# Substitutions in a minibinder against an Oceanicaulis LprI-like protein

The target was a lysozyme inhibitor LprI-like N-terminal domain-containing protein from Oceanicaulis, possibly just one domain of it. Its site was a helical surface bearing acidic, hydrophobic and arginine side chains. All effects on binding were estimated from modeled structures, and none was tested experimentally.

Target sequence: MLFEILVLSLSLSAQKAPQAETQSPTAIDETRLEACLAEAQQAESCIGVVSNACQEDPGGYTTYGMMECAHRATELWDQRLNAAYFALRDRLQAREQLQRRERLLDAQRAWLAFREAECSQQSLAYEGGTLMGVIANSCFNDFTARRALDLEAQLAELDM

Starting minibinder, 81 residues: DAQRELRRLARKLYYAGLERGGDLEPIEEAYDELMDFLDDNPELGEKYRDAAEDVYEAWTDEDADDDEGEDAYYNFYKAVR

This is the structural model for those sequences.
């Protein structure tokens, strides 16, 4: 009978269990990416830093884990891509380079269509298998990261 | 987490409209998914529904140009960020 009292006490102490009052997983990922980019000689070496660290967590090397890790990394690269794209769009507007601004949109549309088609083509090599989703998500991450880095480089050139 | 899912659904709606072809079905599907998510998350719906509707309207308005869709999404993106 004393065991049940101790169990109830442990259940009550769980009310103070840590909540996500430390860094969220997104904030940890962001910090990891920024640290890599600050030290890397080639920014491209940082494309995998978030997904690789994510895969080191329990369950990360499963098929589902690899897909989720790639998706998680892609969200960070997509945020960078959108930030760079709209910053570049705004700079071209302010510089009155309106034809470049129009071509930037055209290029973005073409890039989006190409990523979709190419990642579909690559993933279909594993059609009917468990790796198809892993390849699709890894492909999306790679394209998104490279586009983000390219747009950031273009933006930096304007700031010179 | 709900903020991450919101950003994913907003991006999906933006990219559905950015892809050309005049086909409204991908835009409608992405919008319906986003609206369902906001219905399931009322705090986010109260904050962000109007911005999401602006993106949809800009993508589906026959008189709107692509700049209007881009501006609407950029406003949404800044708000959610």
């Amino acid at each position: 009978m004393l065991f049940e009292i101790l169990v109830l006490s442990l259940s009550l102490s769980a009310q103070k269990a840590p909540q996500a009052e430390t860094q969220s997983p997104t904030a940890i990922d962001e910090t990891r990416l920024e640290a890599c980019l600050a030290e890397a000689q080639q920014a491209e070496s940082c494309i995998g830093v978030v997904s690789n660290a994510c895969q080191e967590d329990p369950g990360g090397y499963t098929t589902y884990g690899m897909m989720e890790c790639a998706h998680r990394a892609t969200e960070l690269w997509d945020q960078r891509l959108n930030a760079a794209y709209f910053a570049l769009r705004d700079r071209l507007q302010a510089r009155e380079q309106l034809q470049r601004r129009e071509r930037l949109l055209d290029a973005q549309r073409a890039w989006l269509a190409f990523r979709e088609a190419e990642c579909s083509q690559q993933s279909l090599a594993y059609e009917g298998g468990t790796l198809m989703g892993v390849i699709a998500n890894s492909c999306f991450n790679d394209f998104t990261a490279r586009r983000a880095l390219d747009l950031e480089a273009q933006l930096a050139e304007l700031d010179m | 987490d709900a903020q991450r899912e919101l950003r994913r659904l907003a991006r999906k709606l933006y990219y559905a409209g950015l892809e050309r072809g005049g086909d409204l079905e991908p835009i409608e599907e992405a919008y319906d998914e986003l609206m369902d998510f906001l219905d399931d998350n009322p705090e986010l719906g109260e904050k962000y529904r109007d911005a999401a509707e602006d993106v949809y309207e800009a993508w589906t308005d026959e008189d709107a140009d692509d700049d209007e869709g881009e501006d609407a999404y950029y406003n949404f993106y800044k708000a959610v960020r």

The binder met the target through helices 1 and 4. Each design was made from, and compared with, the current lead, meaning the best design so far.

## Asp71Gln

Binder Asp71, on helix 4, formed a salt bridge with target Arg89. Substituting glutamine was predicted to diminish binding. Gln71 still hydrogen-bonded to Arg89, so the missing negative charge was the likely cost.

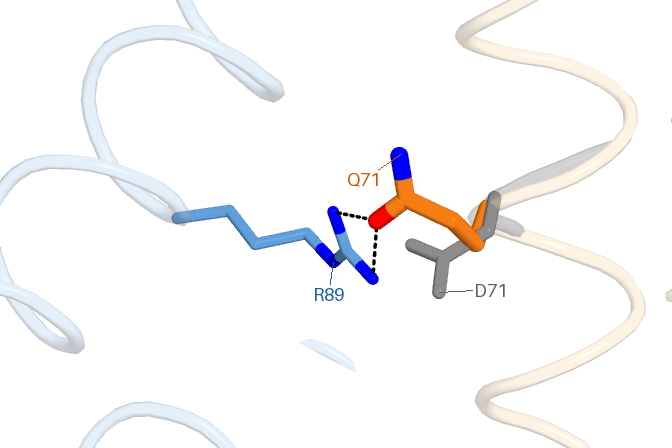
Asp71Gln beside target Arg89, with the old side chain gray, the new one orange and the target residue blue. Dashes in these pictures mark polar contacts in a single prediction; the text counts only contacts that most of the models share.

## Arg11Glu and Tyr74Phe

Binder Arg11, on helix 1, made a salt bridge with target Asp78, while Tyr74, on helix 4, lay against target Phe86. With both substitutions, predicted affinity fell. Glu11 hydrogen-bonded to target Asn82 but put a negative charge beside Asp78, and Phe74 touched target Phe86 and Asp90. Repulsion was a plausible cause, though this design did not separate the two changes.

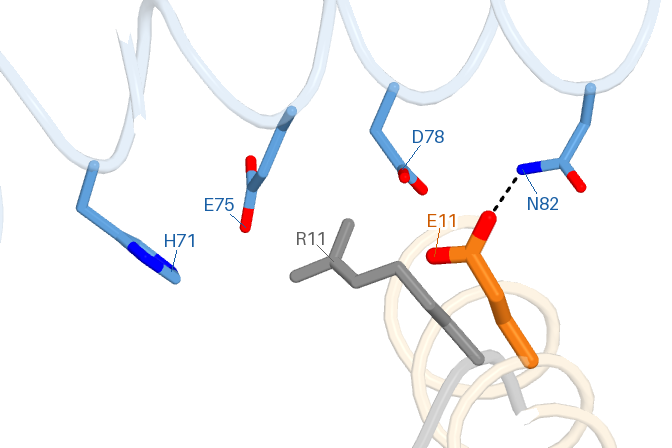
Arg11Glu with target His71, Glu75, Asp78 and Asn82.

## Leu18Asp and Glu70Trp

On helix 1, Leu18 rested on target Arg109 and Leu112, with a backbone hydrogen bond to the arginine. On helix 4, Glu70 hydrogen-bonded to target Tyr85, touched Phe86 and paired with Arg89. Replacing both was predicted to be severely damaging. No reliable bound arrangement emerged, so there were no new contacts to interpret.

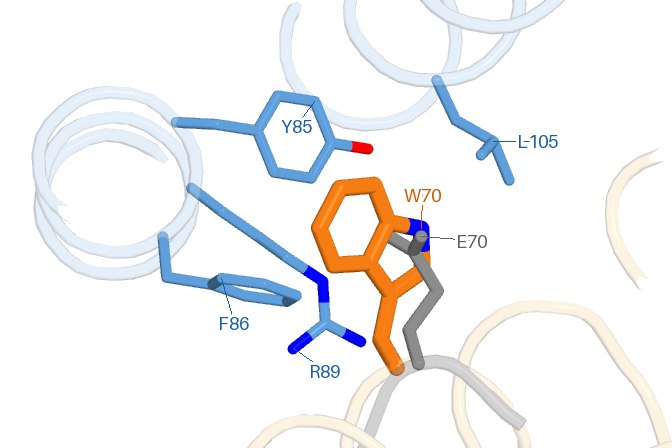
Glu70Trp laid onto the earlier design's pose, with target Tyr85, Phe86, Arg89 and Leu105.

## Asp67Pro and Tyr74Gln

Binder Asp67, on helix 4, bridged target Arg89 and Arg101, and binder Tyr74 contacted target Phe86. This design was predicted to bind much worse. Pro67 only grazed target Leu105, while Gln74 stayed on Phe86 and hydrogen-bonded to target Arg89 and Asp90. Losing the acid, or straining the helix with proline, may have outweighed those bonds and the salt bridges gained elsewhere.

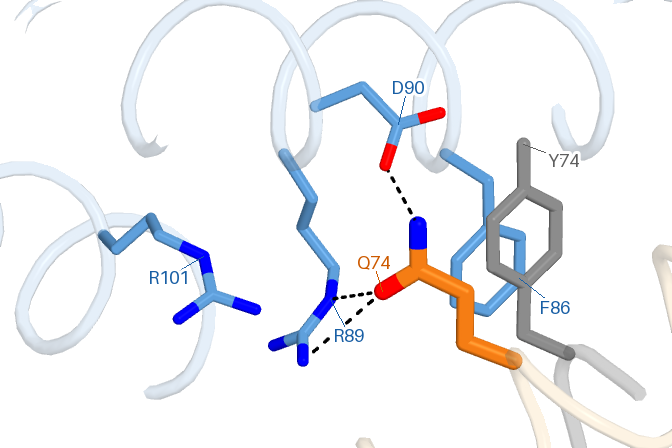
Tyr74Gln with target Phe86, Arg89, Asp90 and Arg101.

## Arg8Gln

Binder Arg8, on helix 1, only brushed target His71 and Glu75. Glutamine was predicted to be tolerated, with no clear gain, and was not kept. Gln8 hydrogen-bonded to Glu75, but this peripheral contact apparently added little.

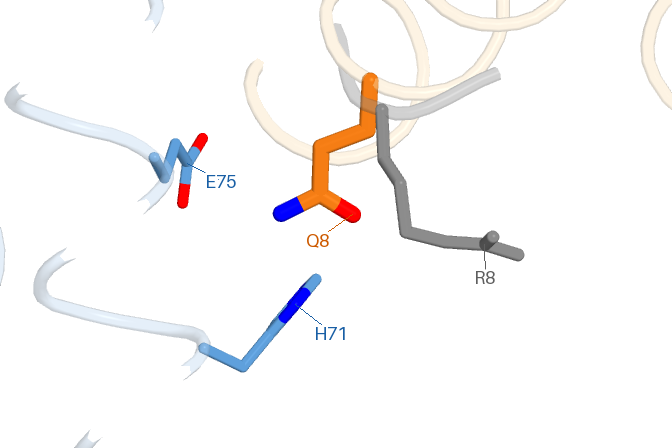
Arg8Gln with target His71 and Glu75.

## Glu70Ala and Asp71Tyr

Both binder acids formed salt bridges with target Arg89, and Glu70 also hydrogen-bonded to target Tyr85. Predicted affinity fell sharply when they were replaced. The binder shifted, with Ala70 touching target Phe86 and Tyr71 hydrogen-bonding to target Asp90 and Arg101. These neutral contacts probably could not make up for two lost charges around Arg89.

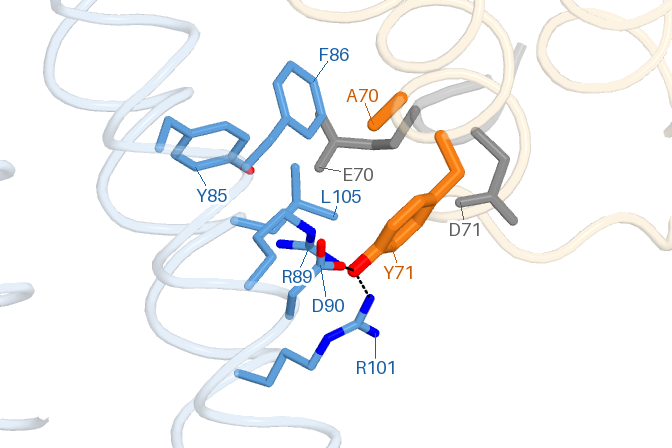
Glu70Ala and Asp71Tyr with target Tyr85, Phe86, Arg89, Asp90, Arg101 and Leu105.

## Glu70Asp

This substitution shortened the binder acid that reached target Tyr85, Phe86 and Arg89. It was predicted to be harmful. Asp70 kept the hydrogen bond and salt bridge but no longer touched Phe86, and binder Asp67 lost its own bridge to Arg89. Reach seemed to matter even with the charge preserved.

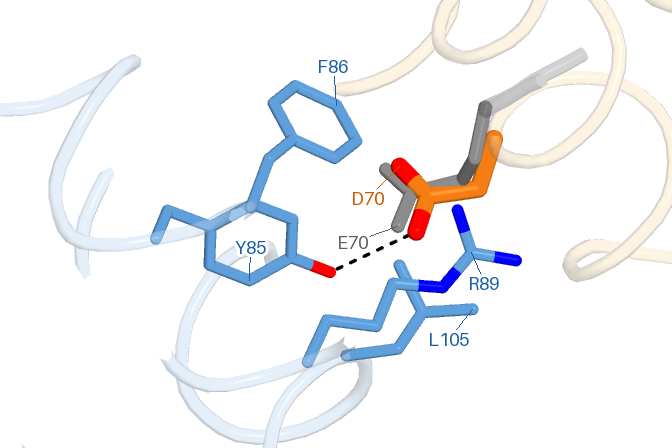
Glu70Asp with target Tyr85, Phe86, Arg89 and Leu105.

## Arg4His and Arg11Tyr

On helix 1, Arg4 skimmed target Glu68, His71, Arg72 and Glu75, while Arg11 paired with target Asp78. The double substitution was predicted to diminish binding. His4 hydrogen-bonded to Glu75, and Tyr11 lay against target Asp78, Gln79 and Asn82. The lost salt bridge was a likely contributor, although neither change was tried alone.

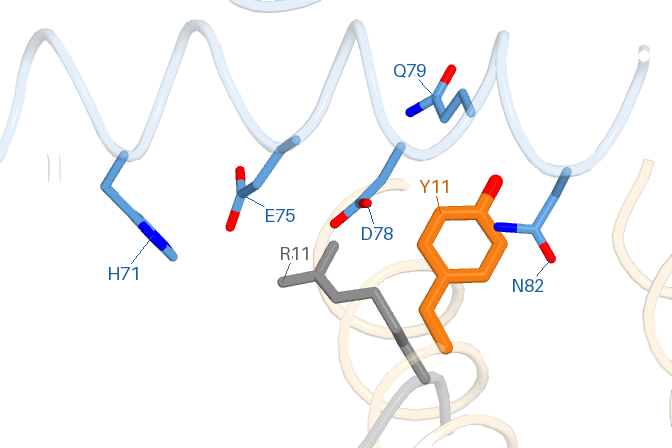
Arg11Tyr with target His71, Glu75, Asp78, Gln79 and Asn82.

## Tyr74His

The ring of binder Tyr74 sat against target Phe86. Histidine was predicted to be harmless but no better, so the starting design remained the current lead. His74 kept the Phe86 contact, suggesting that a smaller ring could do the same job.

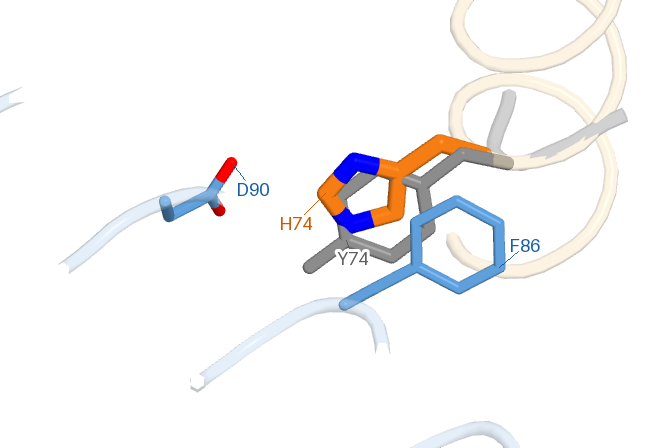
Tyr74His with target Phe86 and Asp90.

## Arg7Leu

Binder Arg7, on helix 1, made only glancing contact with target Thr26 and Gln79. Leucine was predicted to boost binding, and this design became the current lead. Leu7 had no persistent contact with the target, so its contacts did not explain the gain. An indirect effect on how the helices sat was possible.

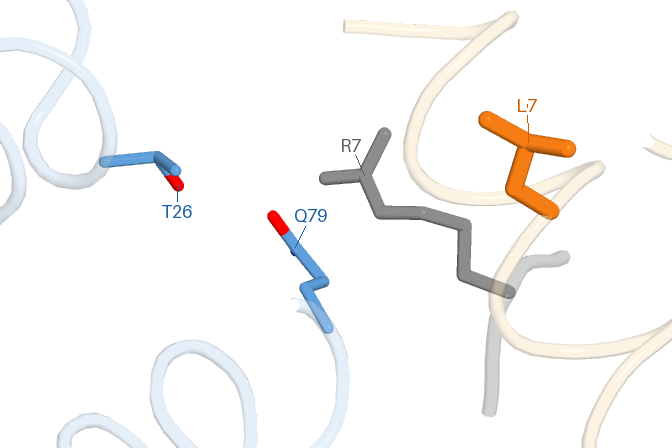
Arg7Leu with target Thr26 and Gln79.

## Arg11Glu

In the current lead, binder Arg11 formed salt bridges with both target Glu75 and Asp78. Reversing its charge was predicted to be damaging. Glu11 again hydrogen-bonded to target Asn82 while sitting close to Asp78, and binder Tyr73 lost its hydrogen bond to Asn82. Made alone, this substitution supported the inference that the acidic patch favored a positive partner.

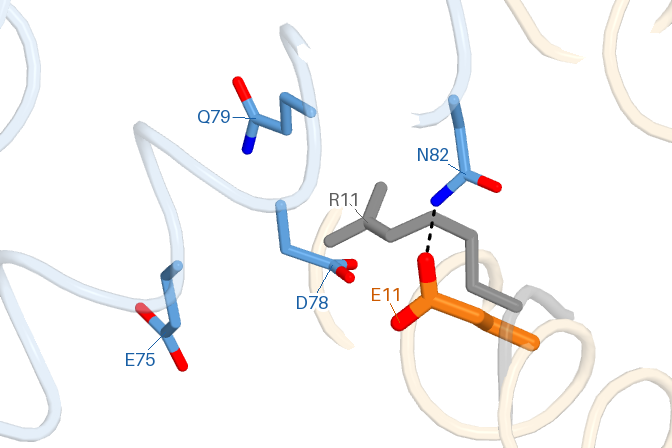
Arg11Glu with target Glu75, Asp78, Gln79 and Asn82.

## Arg8Ser and Tyr15Arg

Along helix 1, Arg8 now rested on target Glu75, while Tyr15 hydrogen-bonded to target Asp78 and touched Leu112. Together the substitutions were predicted to be advantageous, and both joined Leu7 in the current lead.

Ser8 hydrogen-bonded to Glu75. Arg15 kept the Leu112 contact and formed a salt bridge with Asp78, though it also approached the positive target Arg115. Arginine offers a nonpolar stem and a charged tip, which may have suited this mixed surface, but neither substitution could be credited alone.

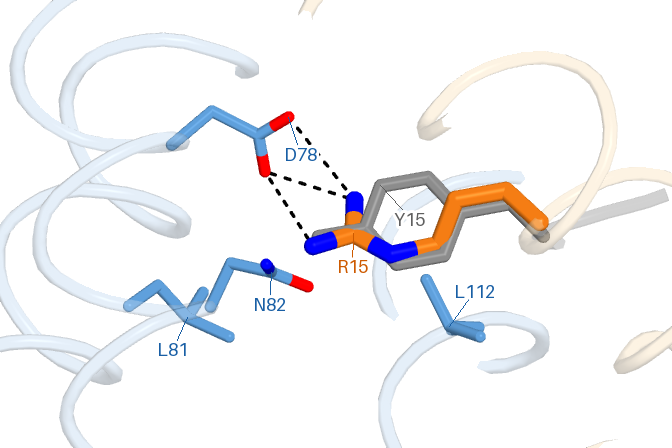
Tyr15Arg with target Asp78, Leu81, Asn82 and Leu112.

## Arg81Gln

Arg81, the binder's C-terminal residue, had no lasting contact with the target. Predicted affinity was essentially unchanged with glutamine, which was not kept. Gln81 likewise stayed off the interface, probably explaining the lack of effect.

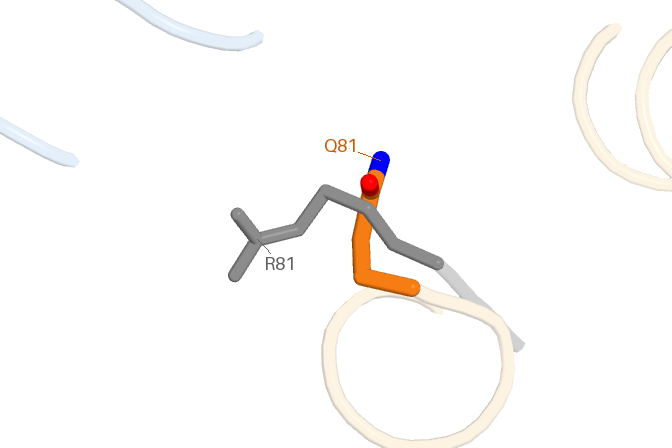
Arg81Gln, with no target residue near enough to be drawn.

## Tyr14Trp and Glu70Ile

Binder Tyr14, on helix 1, leaned on target Phe86, and binder Glu70 engaged target Tyr85, Phe86 and Arg89. This design was predicted to bind far worse. Trp14 touched Tyr85 and Phe86, and Ile70 touched Phe86, Arg89 and target Leu105, but the glutamate's hydrogen bond and salt bridge were gone. Hydrophobic contact seemed a poor replacement for them, though the bulkier tryptophan may also have contributed.

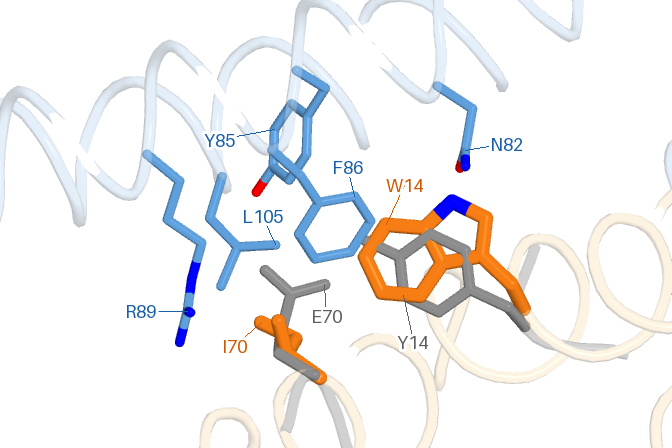
Glu70Ile and Tyr14Trp, with the old binder laid onto the new pose, beside target Asn82, Tyr85, Phe86, Arg89 and Leu105.

## Arg4Ala and Ala58Lys

Binder Arg4 now touched target Thr26 and formed a salt bridge with Glu30, whereas Ala58, on helix 3, had no stable target contact. The pair was predicted to be tolerated, but was not carried forward. Neither new residue held a contact with the target, suggesting that this outlying salt bridge was dispensable.

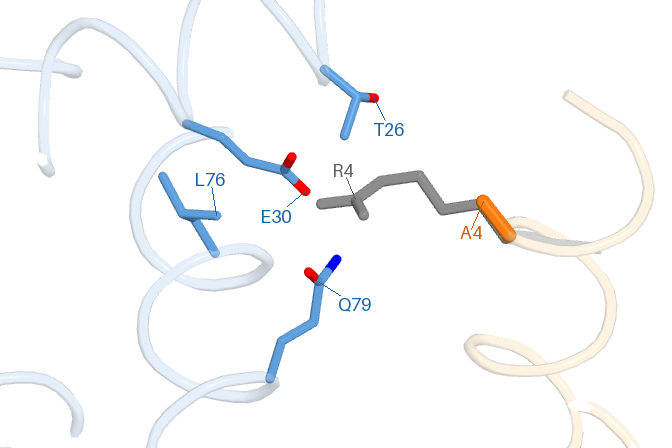
Arg4Ala with target Thr26, Glu30, Leu76 and Gln79.

## Asp67Glu

Binder Asp67 paired with target Arg89 and Arg101. With the longer acid, predicted affinity held about level, and the current lead stayed. Glu67 bridged only Arg101, which perhaps sufficed because binder Glu70 and Asp71 still paired with Arg89.

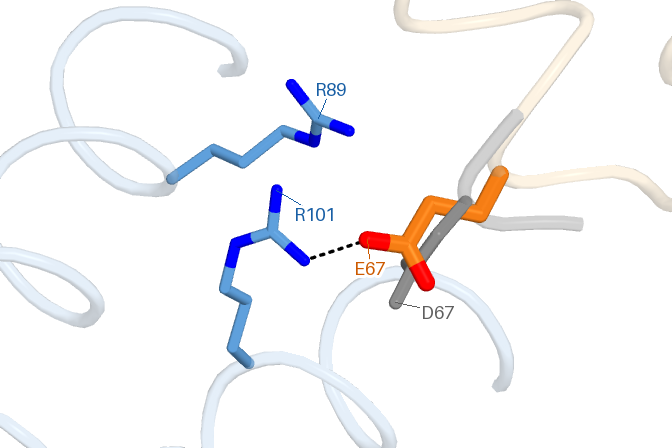
Asp67Glu with target Arg89 and Arg101.

## The final design: Arg7Leu, Arg8Ser and Tyr15Arg

The best design carried these three helix 1 substitutions. It was predicted to bind better than the start, and its interface was modeled with confidence.

Final sequence: DAQRELLSLARKLYRAGLERGGDLEPIEEAYDELMDFLDDNPELGEKYRDAAEDVYEAWTDEDADDDEGEDAYYNFYKAVR

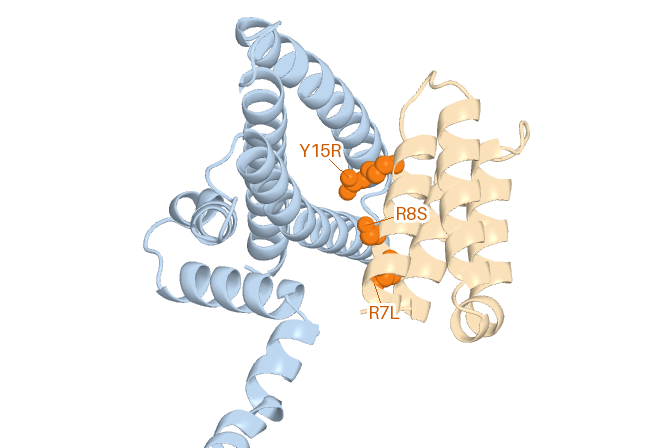
The final complex, with the target pale blue, the binder pale orange and side chains that differ from the start as orange spheres.

## What this target wanted from a binder

The predictions favored complementary charges at both ends of the site. On binder helix 1, that meant arginine at position 11 facing target Glu75 and Asp78, plus Arg15 in combination with Ser8. Leucine was preferred to arginine at position 7, for unclear reasons.

On helix 4, they favored acids facing target Arg89 and Arg101: glutamate at 70, which also reached target Tyr85 and Phe86, aspartate at 71, and either acid at 67. Binder rings at 14, 73 and 74 covered Phe86, with histidine acceptable at 74. Binder Leu18 and Asp66 met target Arg109, although neither was probed alone.

The predictions argued against an acid at position 11, shortening Glu70, or trading the helix 4 acids for neutral side chains, even when the replacements made new contacts.